Mutations in a minibinder against a DUF1573 domain-containing protein

The target is a DUF1573 domain-containing protein from Bacteroidota.

Target sequence: MKKLVVLAAGLLVFTACNNAADRIEAPTEPASETMMEALPAISFDTDFHDFGEIQEGEVVNYTFNFTNEGEGPLIISNAQGSCGCTVPQWPRQPIAPGATGEIKVSFNSSGRAGKQDKRVTLTTNAVPQTKVLNITSTVISNK

Starting binder sequence: SILDIFDSTLRQALDYYKKGGDDDYLNLYYLYFRYNRQILKYFYYYYRDRGEEELVAFVKRLLQ

Co-folded model of the target and the binder:
């Protein structure tokens, strides 16, 4: 029976195959296009607000509205004001594709007269990872 | 890199889930539907090879 010769060649395959489970490669890195299609995208109606003239000592507030226009979950990991006078609030939960959210910004004008230009810097998992929101005011002295 | 962005995303999502956020299950479900399964499978082995047991379990749940 000529099947015995095939079994001997199968033994060499067994030597290679005894590592079959160990030879299963980890998946290759996904293509850049595939990965970009899965990213979130943060989109604001406006990234600027002017409070106009305000009296020194006032605390003023503005709400920036955004949409996740991408295909992946949006995470805002940080929001930082350019000074302690500028305080952001942001959603900490993931924002689903197509969903909206708010960045609430408070500015305390105490001890700050004249033209005031302040920033809120968002750190996200979108590309680019940094988004800057700007506020401006003209603070009128109490004197 | 883009790959680093997804790594950071998965780590931050796990941290949020561990802190008991109210919508954790729903947000995980949206992550699952919106992520490419190829990307999630890549990170499963990536984290496993690095001994990141919590992230392995988290990604495995997202793949279910």
């Amino acid at each position: 029976m000529k099947k015995l010769v095939v079994l001997a060649a199968g033994l060499l395959v067994f030597t290679a195959c005894n590592n079959a489970a160990d030879r299963i490669e980890a998946p290759t890195e996904p293509a850049s296009e595939t990965m970009m299609e899965a990213l979130p995208a943060i989109s604001f109606d406006t990234d600027f607000h002017d409070f106009g003239e305000i009296q020194e000592g006032e605390v003023v507030n503005y709400t920036f509205n955004f949409t996740n226009e991408g295909e992946g979950p949006l995470i805002i990991s940080n929001a930082q004001g350019s000074c302690g006078c500028t305080v952001p609030q942001w959603p900490r939960q993931p924002i689903a594709p197509g969903a909206t959210g708010e960045i609430k910004v408070s500015f305390n004008s105490s001890g700050r007269a004249g033209k005031q230009d302040k920033r809120v810097t968002l750190t996200t998992n979108a590309v680019p990872q940094t988004k800057v929101l700007n506020i401006t005011s003209t603070v009128i002295s109490n004197k | 890199s883009i790959l680093d962005i997804f790594d950071s995303t998965l780590r931050q999502a796990l941290d949020y889930y561990k802190k008991g956020g109210d919508d954790d299950y729903l947000n995980l479900y949206y992550l699952y539907f919106r992520y490419n399964r190829q990307i999630l499978k890549y990170f499963y082995y990536y984290y496993r090879d690095r001994g990141e047991e919590e992230l392995v379990a988290f990604v495995k749940r997202l793949l279910q």

All structures and binding effects described here are computed predictions, not experimental measurements.

The first design changes binder aspartate 49 to glutamate in helix 3, where the aspartate has no lasting target contact. The model expects binding to hold about level. The longer side chain only grazes target Ala26, probably too lightly to matter, and the starting sequence remains the working design.

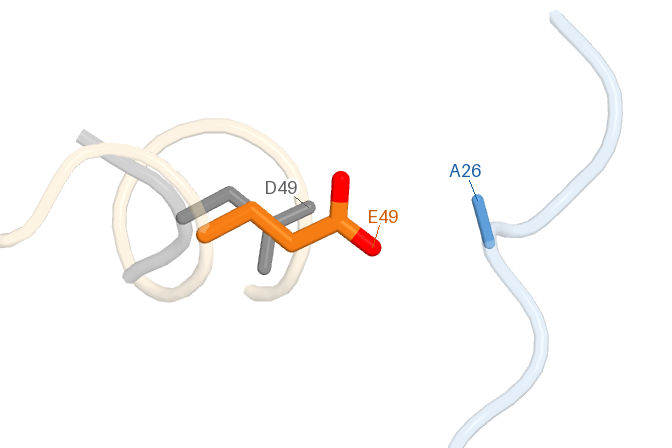
Aspartate 49 (gray) to glutamate (orange), with target Ala26 in blue. These views use one predicted model apiece and draw its polar contacts as dashes; some don't hold up in repeat predictions, and the text doesn't count them.

In helix 1, isoleucine 5 to valine shortens a side chain lying against target Asn125 and Gln129. The mutation lowers predicted affinity. No reliable binding pose emerges, but the lost methyl group may have contributed to packing against this loop.

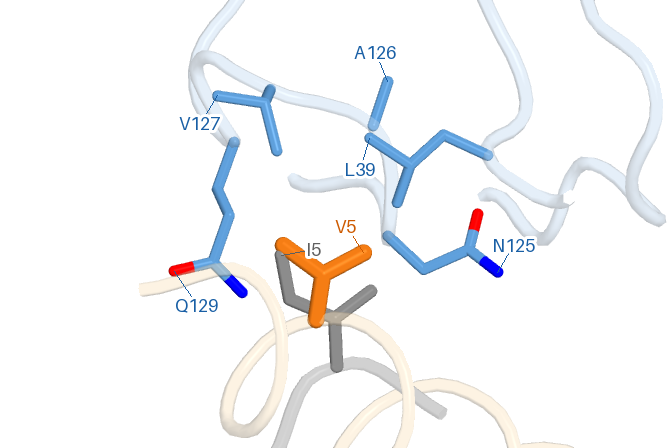
Isoleucine 5 to valine, with target Leu39, Asn125 and Gln129.

The next design combines isoleucine 2 to methionine with asparagine 27, arginine 34 and aspartate 49 each to tryptophan. Binder Ile2 touches target Met35 and Met36, binder Arg34 touches target Pro97, and the other two have no stable contacts. Swapping in all four is expected to leave a weaker binder. Its placement is uncertain, and no single mutation can be blamed.

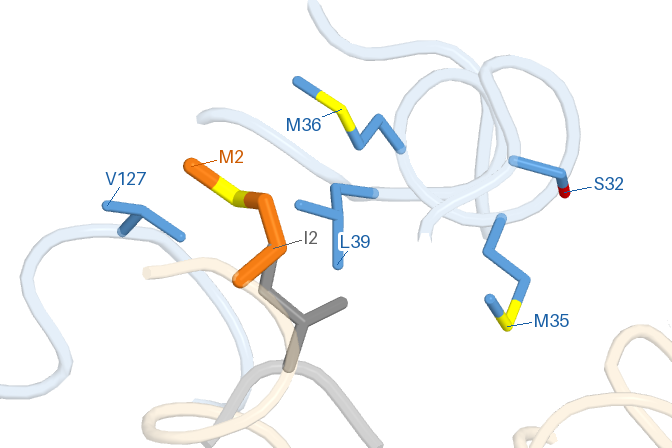
Isoleucine 2 to methionine, with target Ser32, Met35 and Met36.

Alanine 13 to glutamine enlarges a helix 1 residue that just brushes target Ile75. Under this mutation, the modelled interface becomes weaker. The pose is unresolved, though a long polar side chain may be a poor neighbor for that isoleucine.

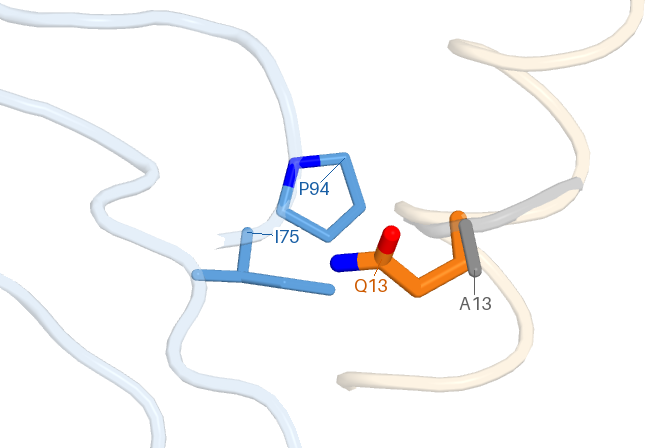
Alanine 13 to glutamine, overlaid on the earlier pose, with target Ile75 and Pro94.

Another design joins isoleucine 2 to methionine, leucine 3 to tyrosine, phenylalanine 6 to tyrosine and asparagine 27 to glutamate. The three original helix 1 residues all contact target Met35, while binder Asn27 has no steady partner. The model expects binding to fall. It finds no dependable pose; added bulk and polarity around the methionine could be responsible.

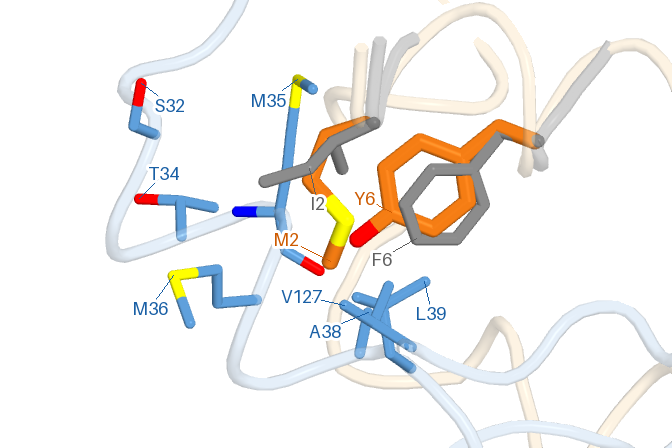
Isoleucine 2 to methionine and phenylalanine 6 to tyrosine, overlaid on the earlier pose, with target Met35, Met36 and Leu39.

Tyrosine 16 to leucine replaces a helix 1 ring resting on target Arg92, Gln93 and Pro94. This reduces computed affinity. The new contacts are uncertain, but leucine may cover that stretch less well than a broad ring.

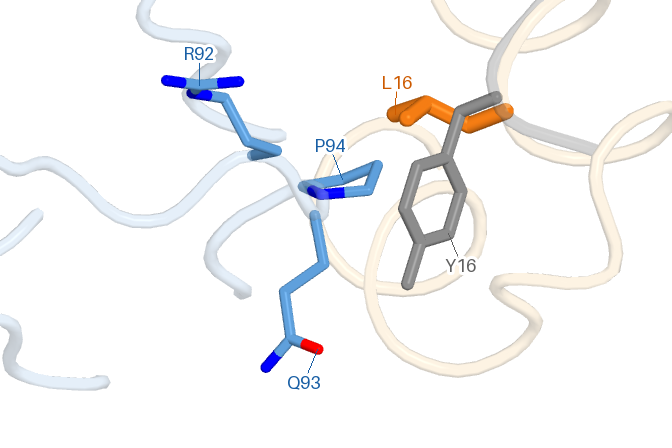
Tyrosine 16 to leucine, overlaid on the earlier pose, with target Arg92, Gln93 and Pro94.

In helix 2, leucine 31 to aspartate puts a charge where the leucine meets target Pro73. The swap is predicted to give a stronger binder, which becomes the working design. Binder Asp31 makes no steady target contact, and binder Leu28 takes over from Tyr16 against target Pro94. Helix 2 may sit more favorably, although the contacts do not clearly explain the gain.

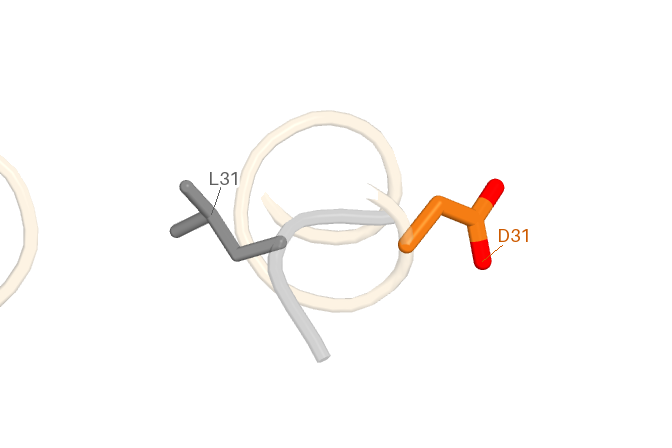
Leucine 31 to aspartate, with the old binder overlaid on the new pose and no target residue near enough to draw.

Tyrosine 25 to aspartate, also in helix 2, replaces a ring that lies against target Gln93 and Pro94. The predicted interface becomes much weaker, with no well-defined pose. A short, charged side chain is probably a poor substitute for a ring against proline.

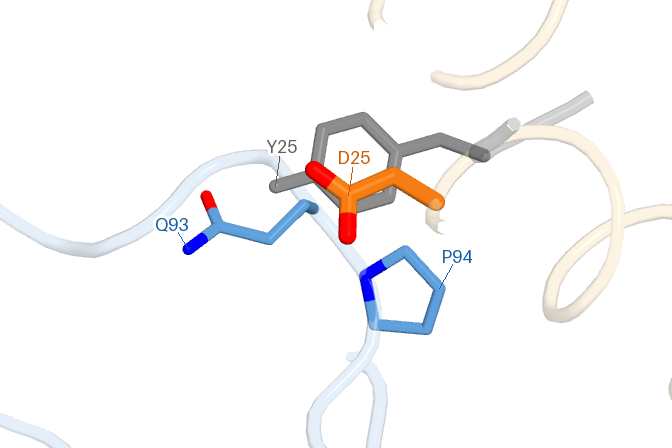
Tyrosine 25 to aspartate, with target Gln93 and Pro94.

Phenylalanine 6 to tyrosine, now alone, adds a hydroxyl to a ring nestled among target Met35, Ala38 and Leu39. The model expects binding to fall sharply and cannot place the binder reliably. In this design, the hydroxyl may be buried without a suitable hydrogen-bond partner.

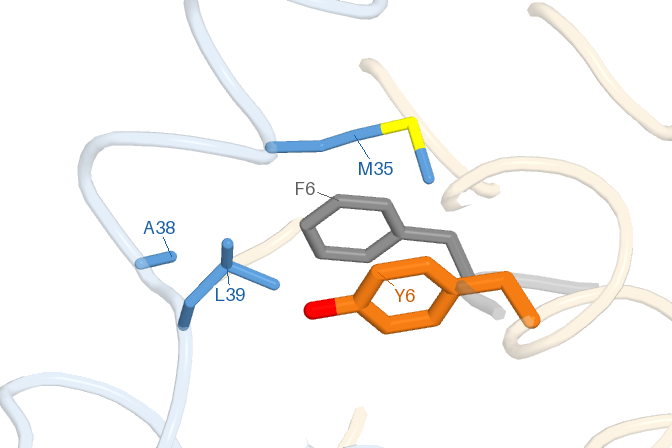
Phenylalanine 6 to tyrosine, with target Met35, Ala38 and Leu39.

Tyrosine 25 to histidine offers a smaller ring at the contact with target Gln93 and Pro94. The mutation lowers predicted affinity, though less than aspartate does. The pose is again doubtful; a mostly neutral ring may preserve some of tyrosine's packing.

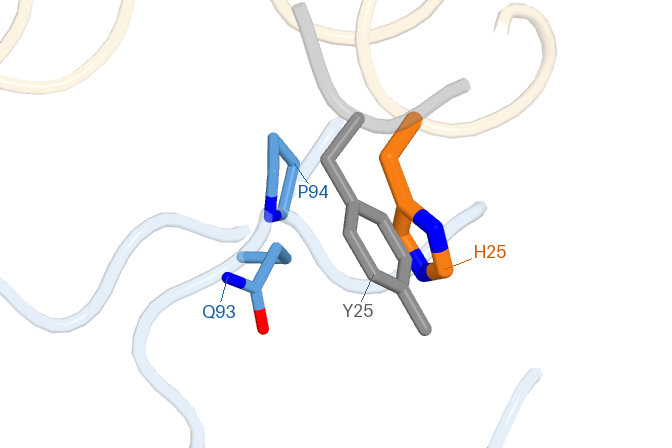
Tyrosine 25 to histidine, with target Gln93 and Pro94.

Isoleucine 5 to glutamine introduces an amide where the isoleucine contacts target Asn125 and Gln129. Swapping it in is expected to leave a far weaker binder. No trustworthy pose results, but the outcome suggests that this site prefers a nonpolar side chain despite its polar neighbors.

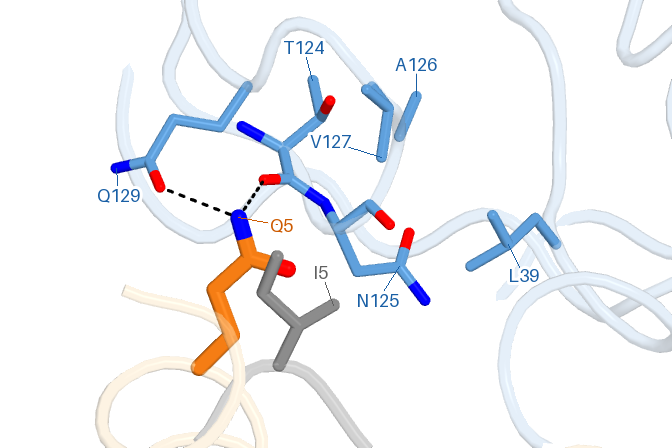
Isoleucine 5 to glutamine, with target Leu39, Asn125 and Gln129.

Isoleucine 5 to glycine removes the side chain from that same contact. Under this mutation, the computed interface becomes much weaker and its geometry uncertain. Glycine offers little packing surface and may also destabilize helix 1.

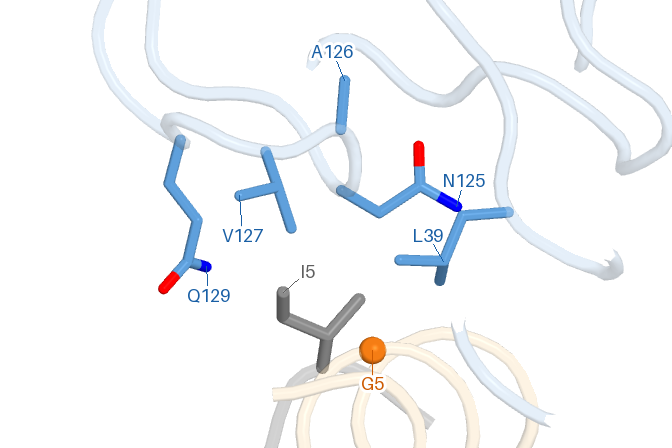
Isoleucine 5 to glycine, overlaid on the earlier pose, with target Leu39, Asn125 and Gln129.

Leucine 3 to phenylalanine enlarges a helix 1 residue touching target Glu29 and Met35. The model expects binding to drop and settles on no clear pose. The rigid ring may fit here less readily than leucine.

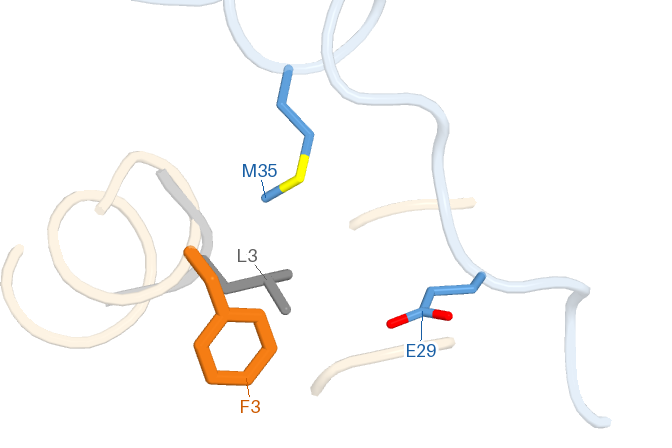
Leucine 3 to phenylalanine, with target Glu29 and Met35.

The next design combines isoleucine 5 to alanine, serine 8 to leucine, leucine 26 to tryptophan and glutamine 38 to glutamate. Binder Ile5 contacts target Asn125 and Gln129, binder Gln38 skims target Pro30, and the other two lack steady contacts. Together the mutations raise predicted affinity, and all four enter the working design.

The pose shifts. Binder Ala5 keeps both of isoleucine's partners, Leu8 gains packing against target Ser77, Thr124 and Asn125, and binder Glu38 in helix 3 hydrogen-bonds to target Thr28, including its backbone. Binder Trp26 has no lasting contact, while Ile2 and Leu3 leave target Met35 and pick up target Glu33 and Ala31, respectively. The added packing and hydrogen bonds may outweigh any cost of shrinking position 5, but no mutation is tested alone.

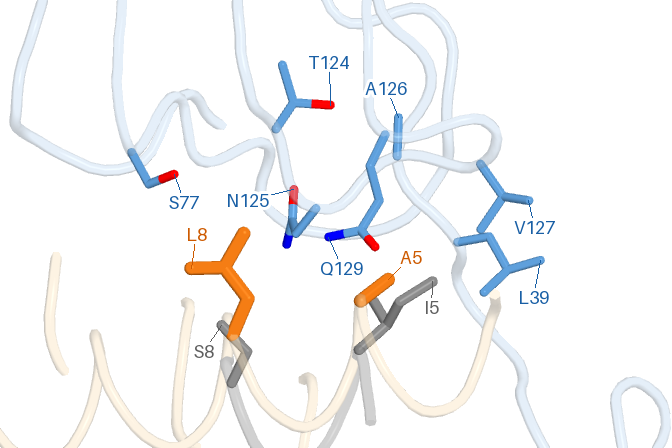
Isoleucine 5 to alanine and serine 8 to leucine, with target Ser77, Thr124, Asn125 and Gln129.

Isoleucine 2 to valine, alanine 5 to asparagine, tyrosine 25 to arginine and isoleucine 39 to leucine come together. Both isoleucines touch target Met36, the alanine meets target Asn125 and Gln129, and the tyrosine covers target Gln93 and Pro94. These swaps are predicted to leave a much weaker binder, without a reliable pose. The result echoes earlier losses at positions 5 and 25, although the contributions cannot be separated.

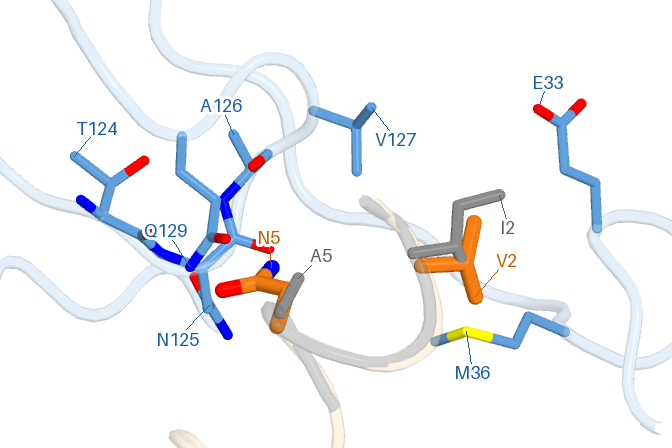
Alanine 5 to asparagine and isoleucine 2 to valine, overlaid on the earlier pose, with target Glu33, Met36, Asn125 and Gln129.

Leucine 28 to tyrosine alters a helix 2 residue seated against target Pro94 and Ala96. The modelled interface becomes far weaker. The binder's position is unresolved, but tyrosine may be too bulky for this proline-rich patch.

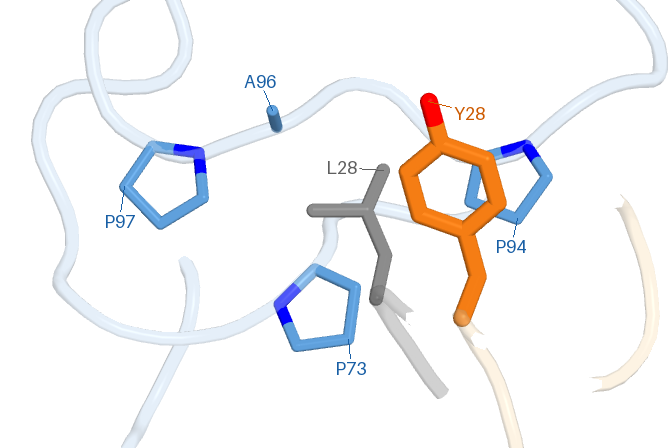
Leucine 28 to tyrosine, with target Pro73, Pro94, Ala96 and Pro97.

Tyrosine 32 to tryptophan enlarges a helix 2 ring that contacts target Ala38, Gly72 and Pro73. The model expects binding to rise substantially, and the mutation joins the working design. Binder Trp32 stays against target Gly72 and Pro73 and forms a hydrogen bond to the backbone of target Ala38. The pose also shifts, returning binder Ile2 and Leu3 to target Met35. The indole probably suits this site because it pairs a broad packing face with an NH donor.

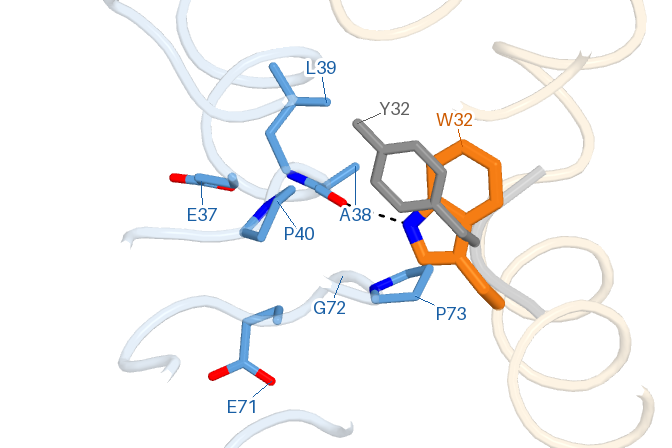
Tyrosine 32 to tryptophan, with target Ala38, Gly72 and Pro73.

Another design combines phenylalanine 6 to tyrosine, tyrosine 25 to glutamine, tyrosine 45 to aspartate and arginine 61 to glutamate. On the target, the first ring touches Met35, Ala38 and Leu39, the second Gln93 and Pro94, and the third Ala26 and Pro27. Binder Arg61, in helix 4, has no stable contact. The set keeps predicted affinity roughly unchanged and is not carried forward.

In a shifted pose, binder Tyr6 packs against target Met35 and Leu39 and hydrogen-bonds to the methionine's backbone, which may explain why the hydroxyl is now tolerated. Binder Gln25 retains both of tyrosine's partners, Asp45 keeps only target Pro27, and binder Glu61 stays unengaged. Binder Leu3 loses target Met35, so gains and losses may be cancelling.

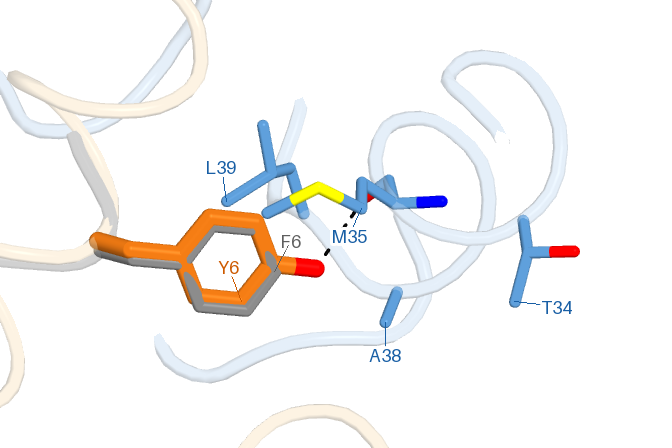
Phenylalanine 6 to tyrosine, with target Thr34, Met35, Ala38 and Leu39.

Isoleucine 39 to alanine trims a helix 3 residue spanning target Pro30 and Met35. The swap is expected to leave a weaker binder. Alanine reaches only the methionine, and as the pose shifts, binder Phe6, Tyr29 and Phe43 lose target Ala38, Pro73 and Met35, respectively. The isoleucine therefore seems to support packing well beyond its own contacts.

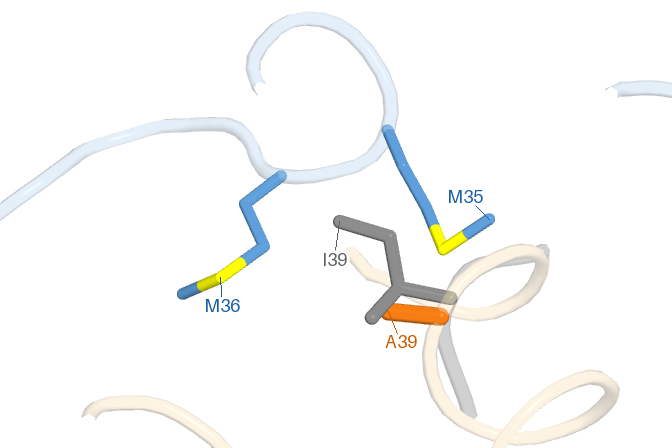
Isoleucine 39 to alanine, with the old binder overlaid on the new pose, beside target Met35 and Met36.

The best design overall carries isoleucine 5 to alanine, serine 8 to leucine, leucine 26 to tryptophan, leucine 31 to aspartate, tyrosine 32 to tryptophan and glutamine 38 to glutamate. It is predicted to bind far better than the starting design, with a confidently modelled interface.

Final binder sequence: SILDAFDLTLRQALDYYKKGGDDDYWNLYYDWFRYNREILKYFYYYYRDRGEEELVAFVKRLLQ

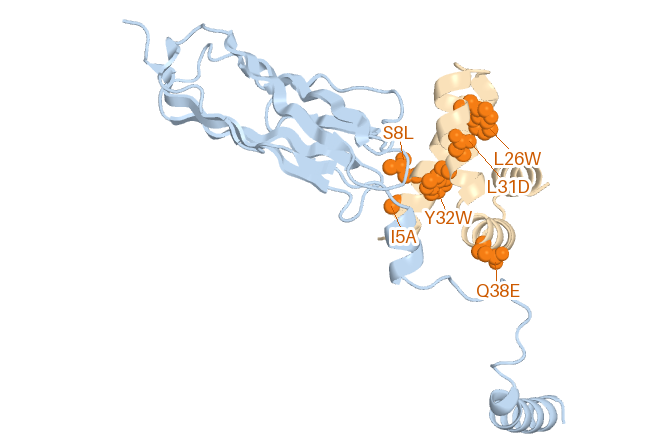
The whole final complex, with the target pale blue, the binder pale orange and side chains that differ from the start as orange spheres.

The predictions favor a largely nonpolar binder face spread over three helices. Binder Ile2, Leu3, Phe6, Ile39 and Phe43 gather around target Met35, while binder Tyr42 and Tyr45 follow the target loop from Ala26 to Pro30. Binder Tyr25, Leu28 and Tyr29 cover the patch around target Pro73 and Pro94. At target Asn125, the best design uses nonpolar Ala5 and Leu8 and a hydrogen bond from Thr9.

The clearest individual preferences are tryptophan at position 32, which both packs and bonds to the target backbone, and aspartate over leucine at 31. Binder Ala5, Leu8, Trp26 and Glu38 are supported only as a group, and the Glu38 hydrogen bonds are not among the final contacts.

The predictions disfavor glycine, glutamine or a lone valine substitution at 5, added bulk at 3, 13 and 28, leucine at 16 in the starting design, aspartate or histidine at 25, and alanine at 39. Phenylalanine remains the safer choice at 6 and tyrosine at 25, since tyrosine and glutamine, respectively, are tolerated there only in one combined design with a shifted pose.